Nanobody variants against a DUF3227 domain-containing protein

A phenylalanine on a helix, surrounded by several binder side chains, marks this site on the DUF3227 domain-containing protein of a Candidatus Bathyarchaeota archaeon. None of these binders has been made or assayed; all structures and outcomes are computed.

Target sequence: MVSIFVPNSTHSINDSTDILLEVFRWAFRRIVCSSLGESAGEAVIFFIKETLRRDPIEVLWENPRAVYDEMVRLFGEGTKILISILILNINREYGLSMDPEYFLELMCNGGQSAINEIRSFIESVAKARGGR

Starting nanobody (VHH) sequence: QVQLVESGGGLVQAGGSLRLSCAASGRTSSILLVGWFRQAPGKERESVAAIAGLVGVAHYADSVKGRFTISRDNSKNTVYLQMNSLKPEDTAVYYCAALAINLDVPPSLADYWGQGTQVTVSS

Modelled complex:
């Protein structure tokens, strides 16, 4: 009975990409916070979002180079090490094997083939998180 | 390795102001971000404000927005917390903390904490 009076709550989820990115966003937030600690992890996500002025996961999907460049503005020489640690922790948590140096090359490349490979990795994380 | 030393705490009347300083030394180029935290008696430690990047992008807890300002002086490797319009609820030990890259082999992330400085706001 009550369920028929909660219309439209699901209307905002209209795209399989939006669902995919929401799952990845959750997984990414967990990994960042477990890697850095809750307070530092939340701060890192906030800073990246503030400098991009957009959701970091949406930008990662569209233009990974932009995410990398803003992280360099924020964290300087620590950027590559930070990303590498996050990729290694994603691999461990979700049973994946992305080489961190290769991932960094994909982010910096800017070409559609590199973007497609990053999108494939995002999909792999989302599918693995969903099956757990 | 990074060392942090806080200063500037003390006793102040409600509505007053204090400025805390966090001087960093050691391998300061490895610091990714610096934050201020506080712990009141009988409560868990909580984040107050954080700053990252050379431009100084800042983040604040809701309870301090508009009253507190975090800033940095890169030439002195020092981060400041300007606390205005202080309330008794701001009474706590304030800690400076840094998240940094530990460049030992293999590289890792490490937290460094100061010893804390007491802030007491009387009503």
């Amino acid at each position: 009975m009550v369920s028929i009076f909660v219309p439209n709550s699901t209307h905002s989820i209209n795209d399989s990409t939006d669902i995919l990115l929401e799952v990845f966003r959750w997984a990414f937030r967990r990994i960042v916070c477990s890697s850095l600690g809750e307070s530092a992890g939340e701060a890192v996500i906030f800073f990246i979002k503030e400098t991009l002025r957009r959701d970091p996961i949406e930008v990662l999907w569209e233009n990974p180079r932009a995410v990398y460049d803003e992280m360099v503005r924020l964290f300087g020489e620590g950027t590559k090490i930070l990303i590498s640690i996050l990729i290694l922790n994603i691999n461990r948590e979700y049973g994946l094997s992305m080489d961190p140096e290769y991932f960094l090359e994909l982010m910096c490349n800017g070409g559609q083939s590199a973007i497609n490979e990053i999108r494939s990795f995002i999909e792999s994380v989302a599918k693995a998180r969903g099956g757990r | 390795q990074v060392q942090l030393v806080e200063s500037g705490g003390g006793l102040v009347q409600a509505g007053g102001s204090l400025r805390l300083s966090c001087a960093a030394s050691g391998r300061t180029s490895s610091i990714l971000l610096v934050g201020w935290f506080r712990q009141a008696p009988g409560k868990e430690r909580e984040s107050v404000a954080a700053i990252a990047g050379l431009v100084g992008v800042a983040h604040y807890a809701d309870s301090v927005k508009g009253r507190f300002t975090i800033s940095r002086d890169n030439s002195k490797n020092t981060v400041y917390l300007q606390m205005n319009s202080l309330k008794p609820e701001d009474t706590a030990v304030y800690y400076c903390a840094a998240l940094a890259i530990n460049l030992d082999v293999p590289p890792s992330l490490a937290d460094y904490w100061g010893q804390g400085t007491q802030v007491t706001v009387s009503s």

Numbering is sequential along each chain and follows no antibody scheme. At the start, binder residues Leu33, Ala50, Ala52, Val57 and His59 gather around that phenylalanine, target Phe47. The binder's Leu32 meets target Phe75 and Gly78, while its CDR3 loop covers target Leu36, Gly78, Ile81 and Ile85. Each step modifies the template, meaning the best design so far, and is judged against it. Mutations carry forward only where stated.

Problem: How does V105Y, in CDR3, affect the design?

Solution: Predicted affinity is essentially unchanged, and the template stays. Neither valine nor tyrosine keeps a steady contact with the target, so the added ring apparently has nothing to engage.

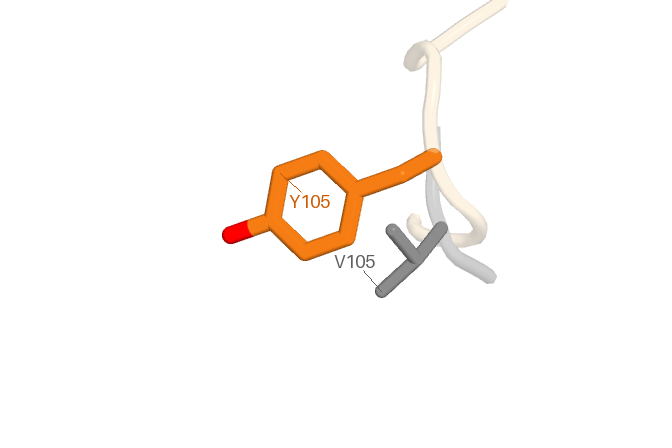
V105Y is shown with the old side chain gray and the new one orange, with no target residue (blue in other close-ups) near enough to draw. Here and below, any dashes link polar atoms that lie close in one sampled model; some don't hold up in repeat predictions, and the text doesn't count them.

Problem: What follows from L33W, in CDR1?

Solution: The mutation is predicted to diminish binding. Leucine rests against target Phe47, whereas the tryptophan variant has no reliable placement on the target. The double ring may be too bulky for this space.

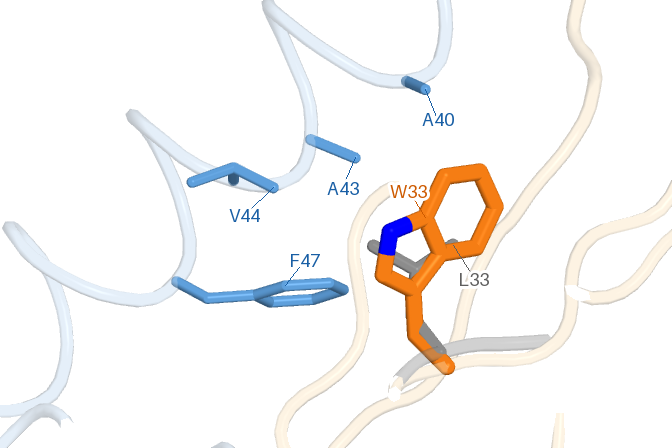
L33W appears with target Ala40, Ala43, Val44 and Phe47.

Problem: How does H59V, in CDR2, compare with the template?

Solution: It is inferior by the score. Histidine lies against target Phe46 and Phe47, and with valine the binding arrangement becomes uncertain. A short, branched side chain may fail to reach those rings.

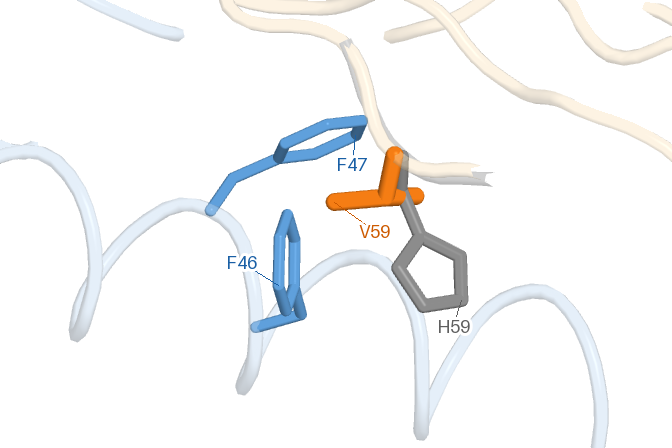
H59V is overlaid on the template's pose beside target Phe46 and Phe47.

Problem: What happens when D111I removes a charge from CDR3?

Solution: Predicted affinity falls. The aspartate has no stable target contact, yet the isoleucine variant cannot be placed with confidence. The contacts do not explain this loss.

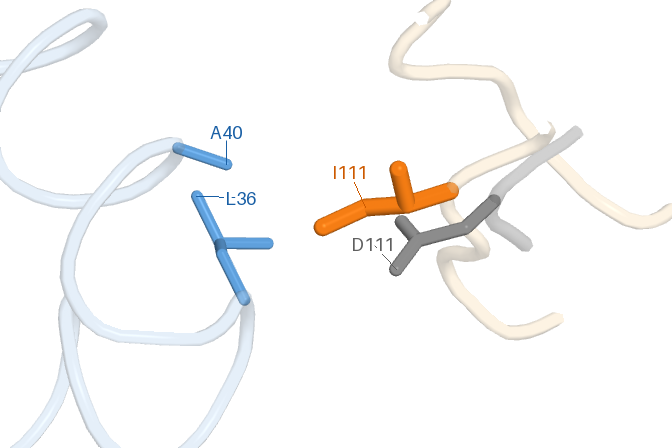
D111I is drawn near target Leu36 and Ala40.

Problem: What does shortening a CDR1 side chain with L33A do?

Solution: It is predicted to diminish binding. Alanine lacks most of the hydrocarbon that leucine lays against target Phe47, and no dependable complex emerges. Together with the tryptophan result, this suggests that the position needs a substantial side chain of suitable shape.

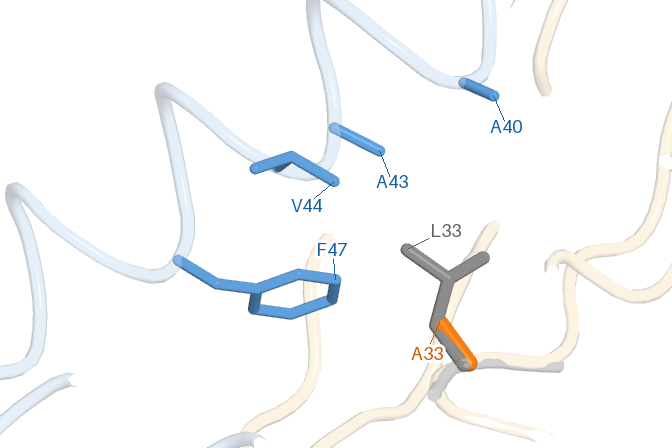
L33A is shown among target Ala40, Ala43, Val44 and Phe47.

Problem: How does L33D/P107K, adding charges to CDR1 and CDR3, fare?

Solution: Predicted affinity falls sharply. In the template, Leu33 contacts target Phe47 and Pro107 only grazes target Ile81 and Ile85; the variant has no clear binding arrangement. Burying charge against these nonpolar surfaces is probably costly, but the two mutations' effects cannot be separated.

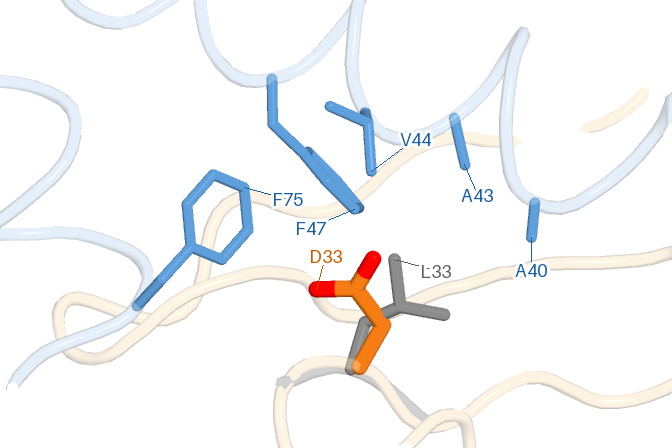
L33D is overlaid on the template's pose with target Ala40, Ala43, Val44, Phe47 and Phe75.

Problem: What is the effect of V57Y, in CDR2?

Solution: The variant is about level by the score, so valine stays. Tyrosine keeps valine's contacts with target Phe47 and Leu74 and also reaches Thr51. There seems to be room for a ring, although the extra contact brings no clear benefit.

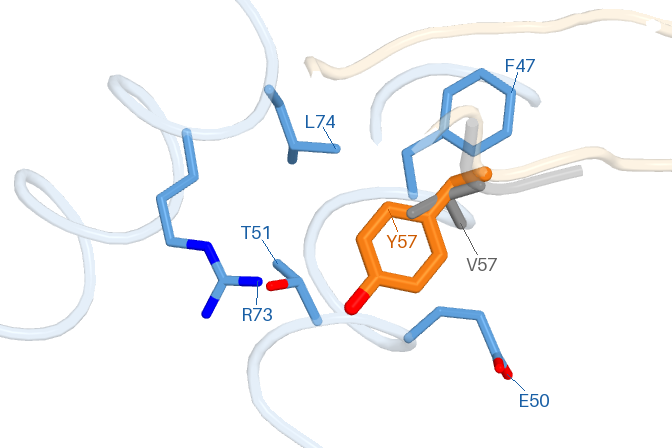
V57Y appears with target Phe47, Glu50, Thr51, Arg73 and Leu74.

Problem: What about V57K at the same position?

Solution: Lysine is predicted to diminish binding. Valine's packing against target Phe47 and Leu74 gives way to a poorly defined complex. Since the large tyrosine is tolerated, charge or flexibility is a likelier cause than size.

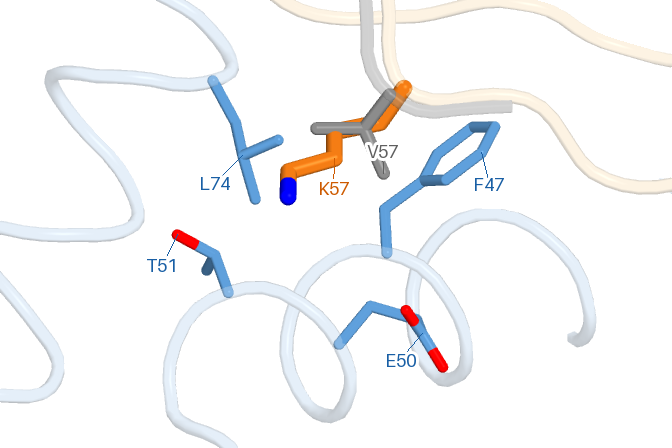
V57K is drawn beside target Phe47, Glu50, Thr51 and Leu74.

Problem: How does the design respond to L109V, in CDR3?

Solution: Predicted affinity rises, and this variant becomes the template. Leucine touches target Leu36 and Ile85, while valine keeps only Leu36. The smaller nonpolar side chain may sit more comfortably, though the contacts alone do not account for the gain.

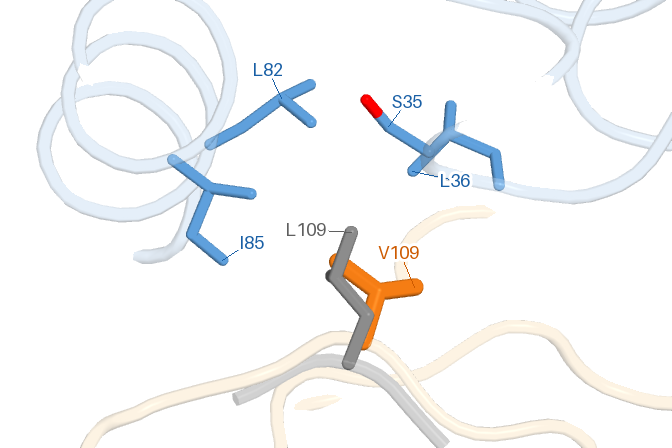
L109V is shown with target Ser35, Leu36, Leu82 and Ile85.

Problem: What comes of L32V/V57M, in CDR1 and CDR2?

Solution: The pair is far inferior by the score. Beforehand, binder Leu32 meets target Phe75 and Gly78, and binder Val57 meets target Phe47 and Leu74; afterwards, the nanobody's placement is unreliable. Both replacements are nonpolar, which points to shape or reach, but either could be responsible.

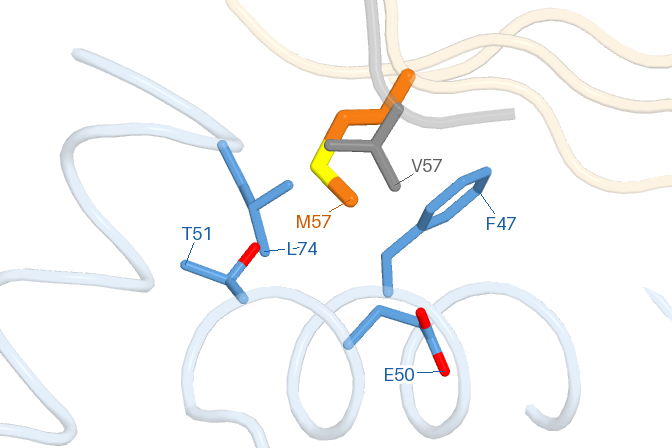
V57M appears beside target Phe47, Glu50, Thr51 and Leu74.

Problem: What does A58W do in CDR2?

Solution: It is predicted to diminish binding greatly. Alanine just brushes target Phe46 and Phe47, and tryptophan leaves no convincing complex. Light contact need not mean spare room: the large ring may crowd the target helix or distort its own loop.

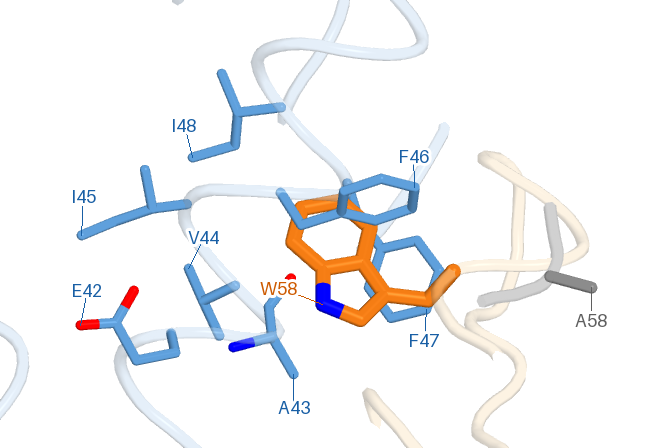
A58W is overlaid on the template's pose along target residues Glu42 through Ile48.

Problem: How does V109W/D111W, placing two tryptophans in CDR3, turn out?

Solution: Predicted affinity falls steeply. The template's Val109 touches target Leu36, while its Asp111 has no lasting partner on the target; the variant has no trustworthy pose. Crowding at 109 would fit valine's advantage over leucine, but replacing Asp111 may also contribute.

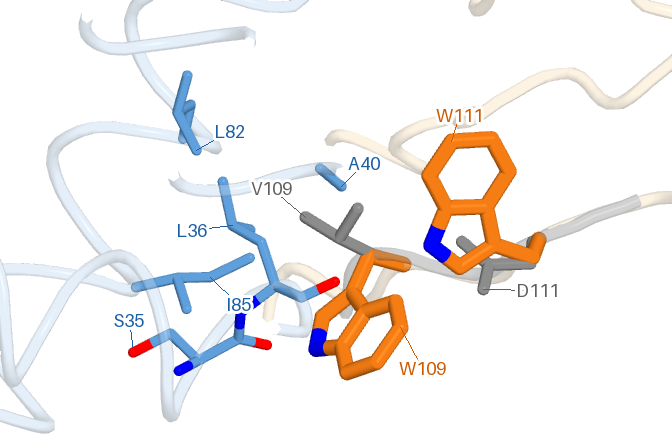
V109W/D111W is overlaid on the template's pose with target Ser35, Leu36, Ala40, Leu82 and Ile85.

Problem: What results from L32F, in CDR1?

Solution: By the score, it is far inferior. Leucine fits against target Phe75 and Gly78, but with phenylalanine the docking becomes uncertain. A flat, rigid ring may not fit where the branched leucine approaches the helix.

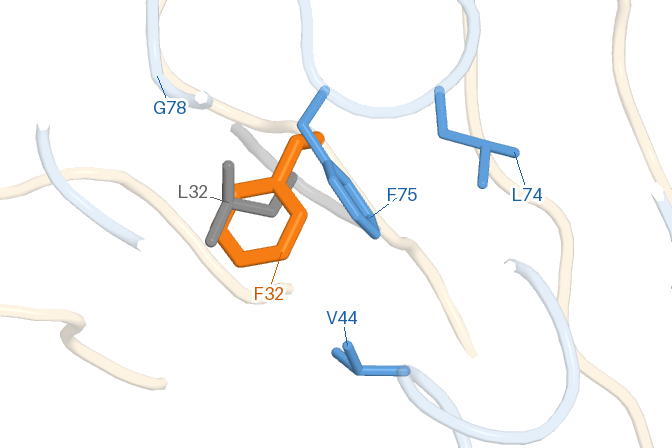
L32F is drawn with target Val44, Leu74, Phe75 and Gly78.

Problem: How does P107Y, in CDR3, compare with the template?

Solution: It is predicted to boost binding greatly and is carried forward. Proline only skims target Ile81 and Ile85, whereas tyrosine lies against Ser84 and Leu88, farther along that helix. Binder Leu99 also recovers contact with target Leu36. The ring probably covers surface beyond proline's reach, and a freer backbone may help the loop settle.

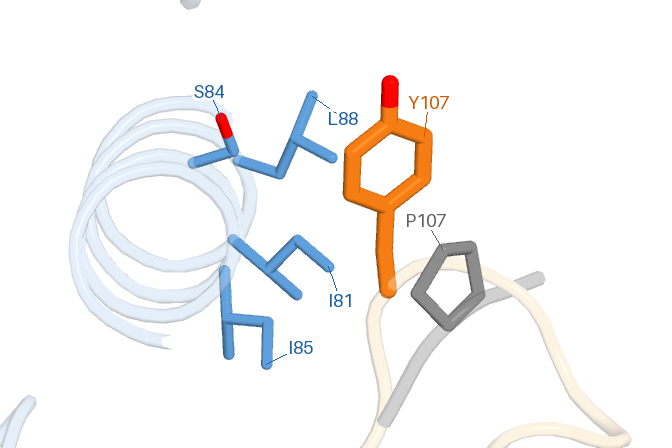
P107Y appears with target Ile81, Ser84, Ile85 and Leu88.

Problem: What does the small enlargement A52V do in CDR2?

Solution: Predicted affinity falls a long way. Valine retains alanine's contact with target Phe47 and adds Phe75, but binder Leu33 loses its hold on target Phe47. The extra methyl groups seem to disrupt the neighboring packing.

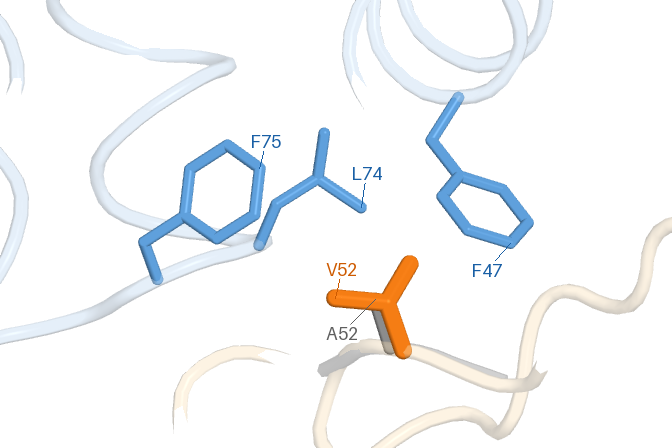
A52V is shown beside target Phe47, Leu74 and Phe75.

Problem: What is the outcome of A58F, in CDR2?

Solution: This mutation is predicted to diminish binding severely. Alanine's glancing contact with target Phe46 and Phe47 gives way to an unresolved arrangement. Both aromatic replacements fare poorly here, suggesting a need for a small residue.

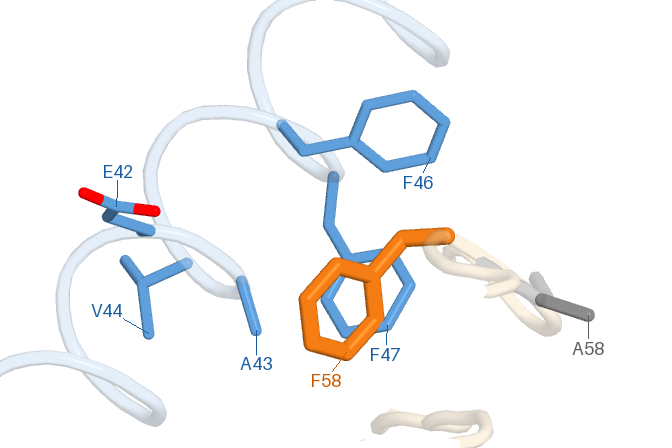
A58F is overlaid on the template's pose near target Glu42, Ala43, Val44, Phe46 and Phe47.

Problem: How does L33Y/H59K, in CDR1 and CDR2, fare?

Solution: The pair is superior by the score and becomes the template. Tyrosine keeps leucine's contact with target Phe47 and adds Ala40, Ala43 and Val44. Lysine keeps histidine's contacts with target Phe46 and Phe47 and adds Ala43. Elsewhere, binder Val57 gains target Glu50 and binder Ile101 regains target Gly78, while binder Leu99 loses target Leu36.

A single ring at 33 may fill space that alanine leaves empty and tryptophan overfills, and lysine's long hydrocarbon stem may reach where valine at 59 cannot. Neither mutation is tried alone, so the credit belongs to the pair.

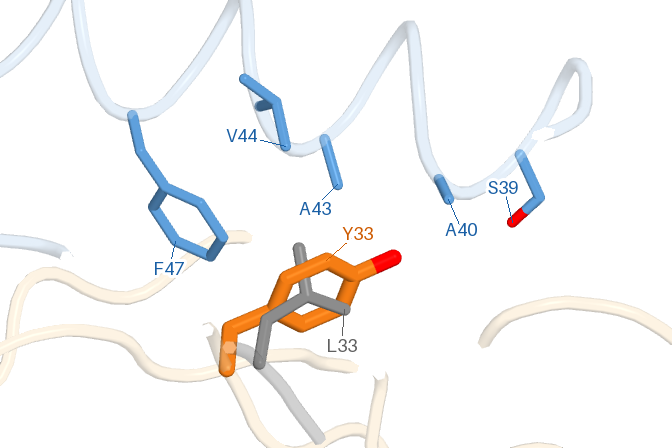
L33Y is drawn with target Ser39, Ala40, Ala43, Val44 and Phe47.

Problem: What happens with G53W, in CDR2?

Solution: Predicted affinity holds roughly steady, and glycine stays. Its backbone hydrogen bond to the backbone of target Leu74 disappears, and tryptophan finds no stable contact. Binder Leu54 gains target Leu74 and Phe75, binder Leu32 trades target Gly78 for Leu82, and binder Ala50 and Lys59 lose target Phe47. These shifts may cancel out.

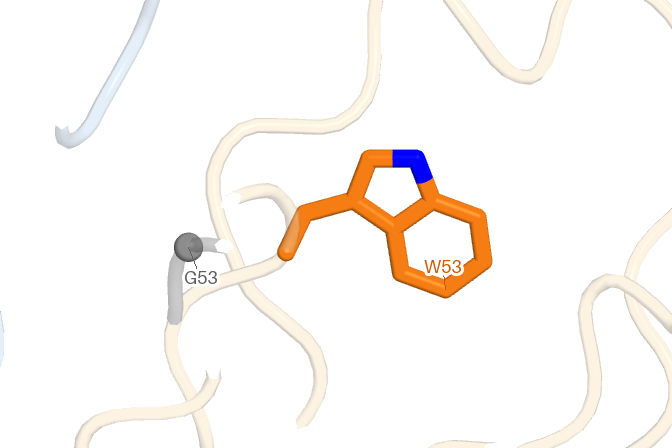
G53W is shown with the old binder overlaid on the new pose and no target residue near enough to draw.

The best design overall carries L33Y/H59K/P107Y/L109V. It is far superior to the start by the score, and its interface is predicted with confidence.

Final sequence: QVQLVESGGGLVQAGGSLRLSCAASGRTSSILYVGWFRQAPGKERESVAAIAGLVGVAKYADSVKGRFTISRDNSKNTVYLQMNSLKPEDTAVYYCAALAINLDVPYSVADYWGQGTQVTVSS

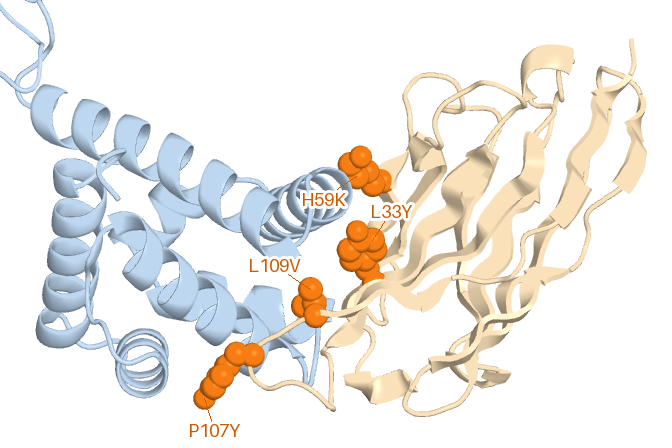
The whole final complex shows the target in pale blue and the binder in pale orange, with side chains that differ from the start as orange spheres.

The predictions favor a binder that encloses target Phe47 with closely fitted, largely nonpolar surfaces. On the binder, that means small Ala50 and Ala52, an uncharged valine or tyrosine at 57, and Tyr33 together with Lys59 along the target helix. Nearby, binder Leu32 and Ile101 cover target Phe75, Gly78 and Ile81, and binder Gly53 supplies a backbone hydrogen bond, though a variant without it fares similarly. In CDR3, the predictions favor tyrosine at 107 against target Ser84 and Leu88, and compact valine at 109 against target Leu36.

They disfavor extra bulk at binder positions 52 and 58, phenylalanine at 32, alanine or tryptophan at 33, lysine at 57, valine at 59 and isoleucine in place of Asp111. The combinations L33D/P107K, L32V/V57M and V109W/D111W also fare poorly. Across this site, predicted binding appears to depend more on the fit of each side chain than on added size or contacts.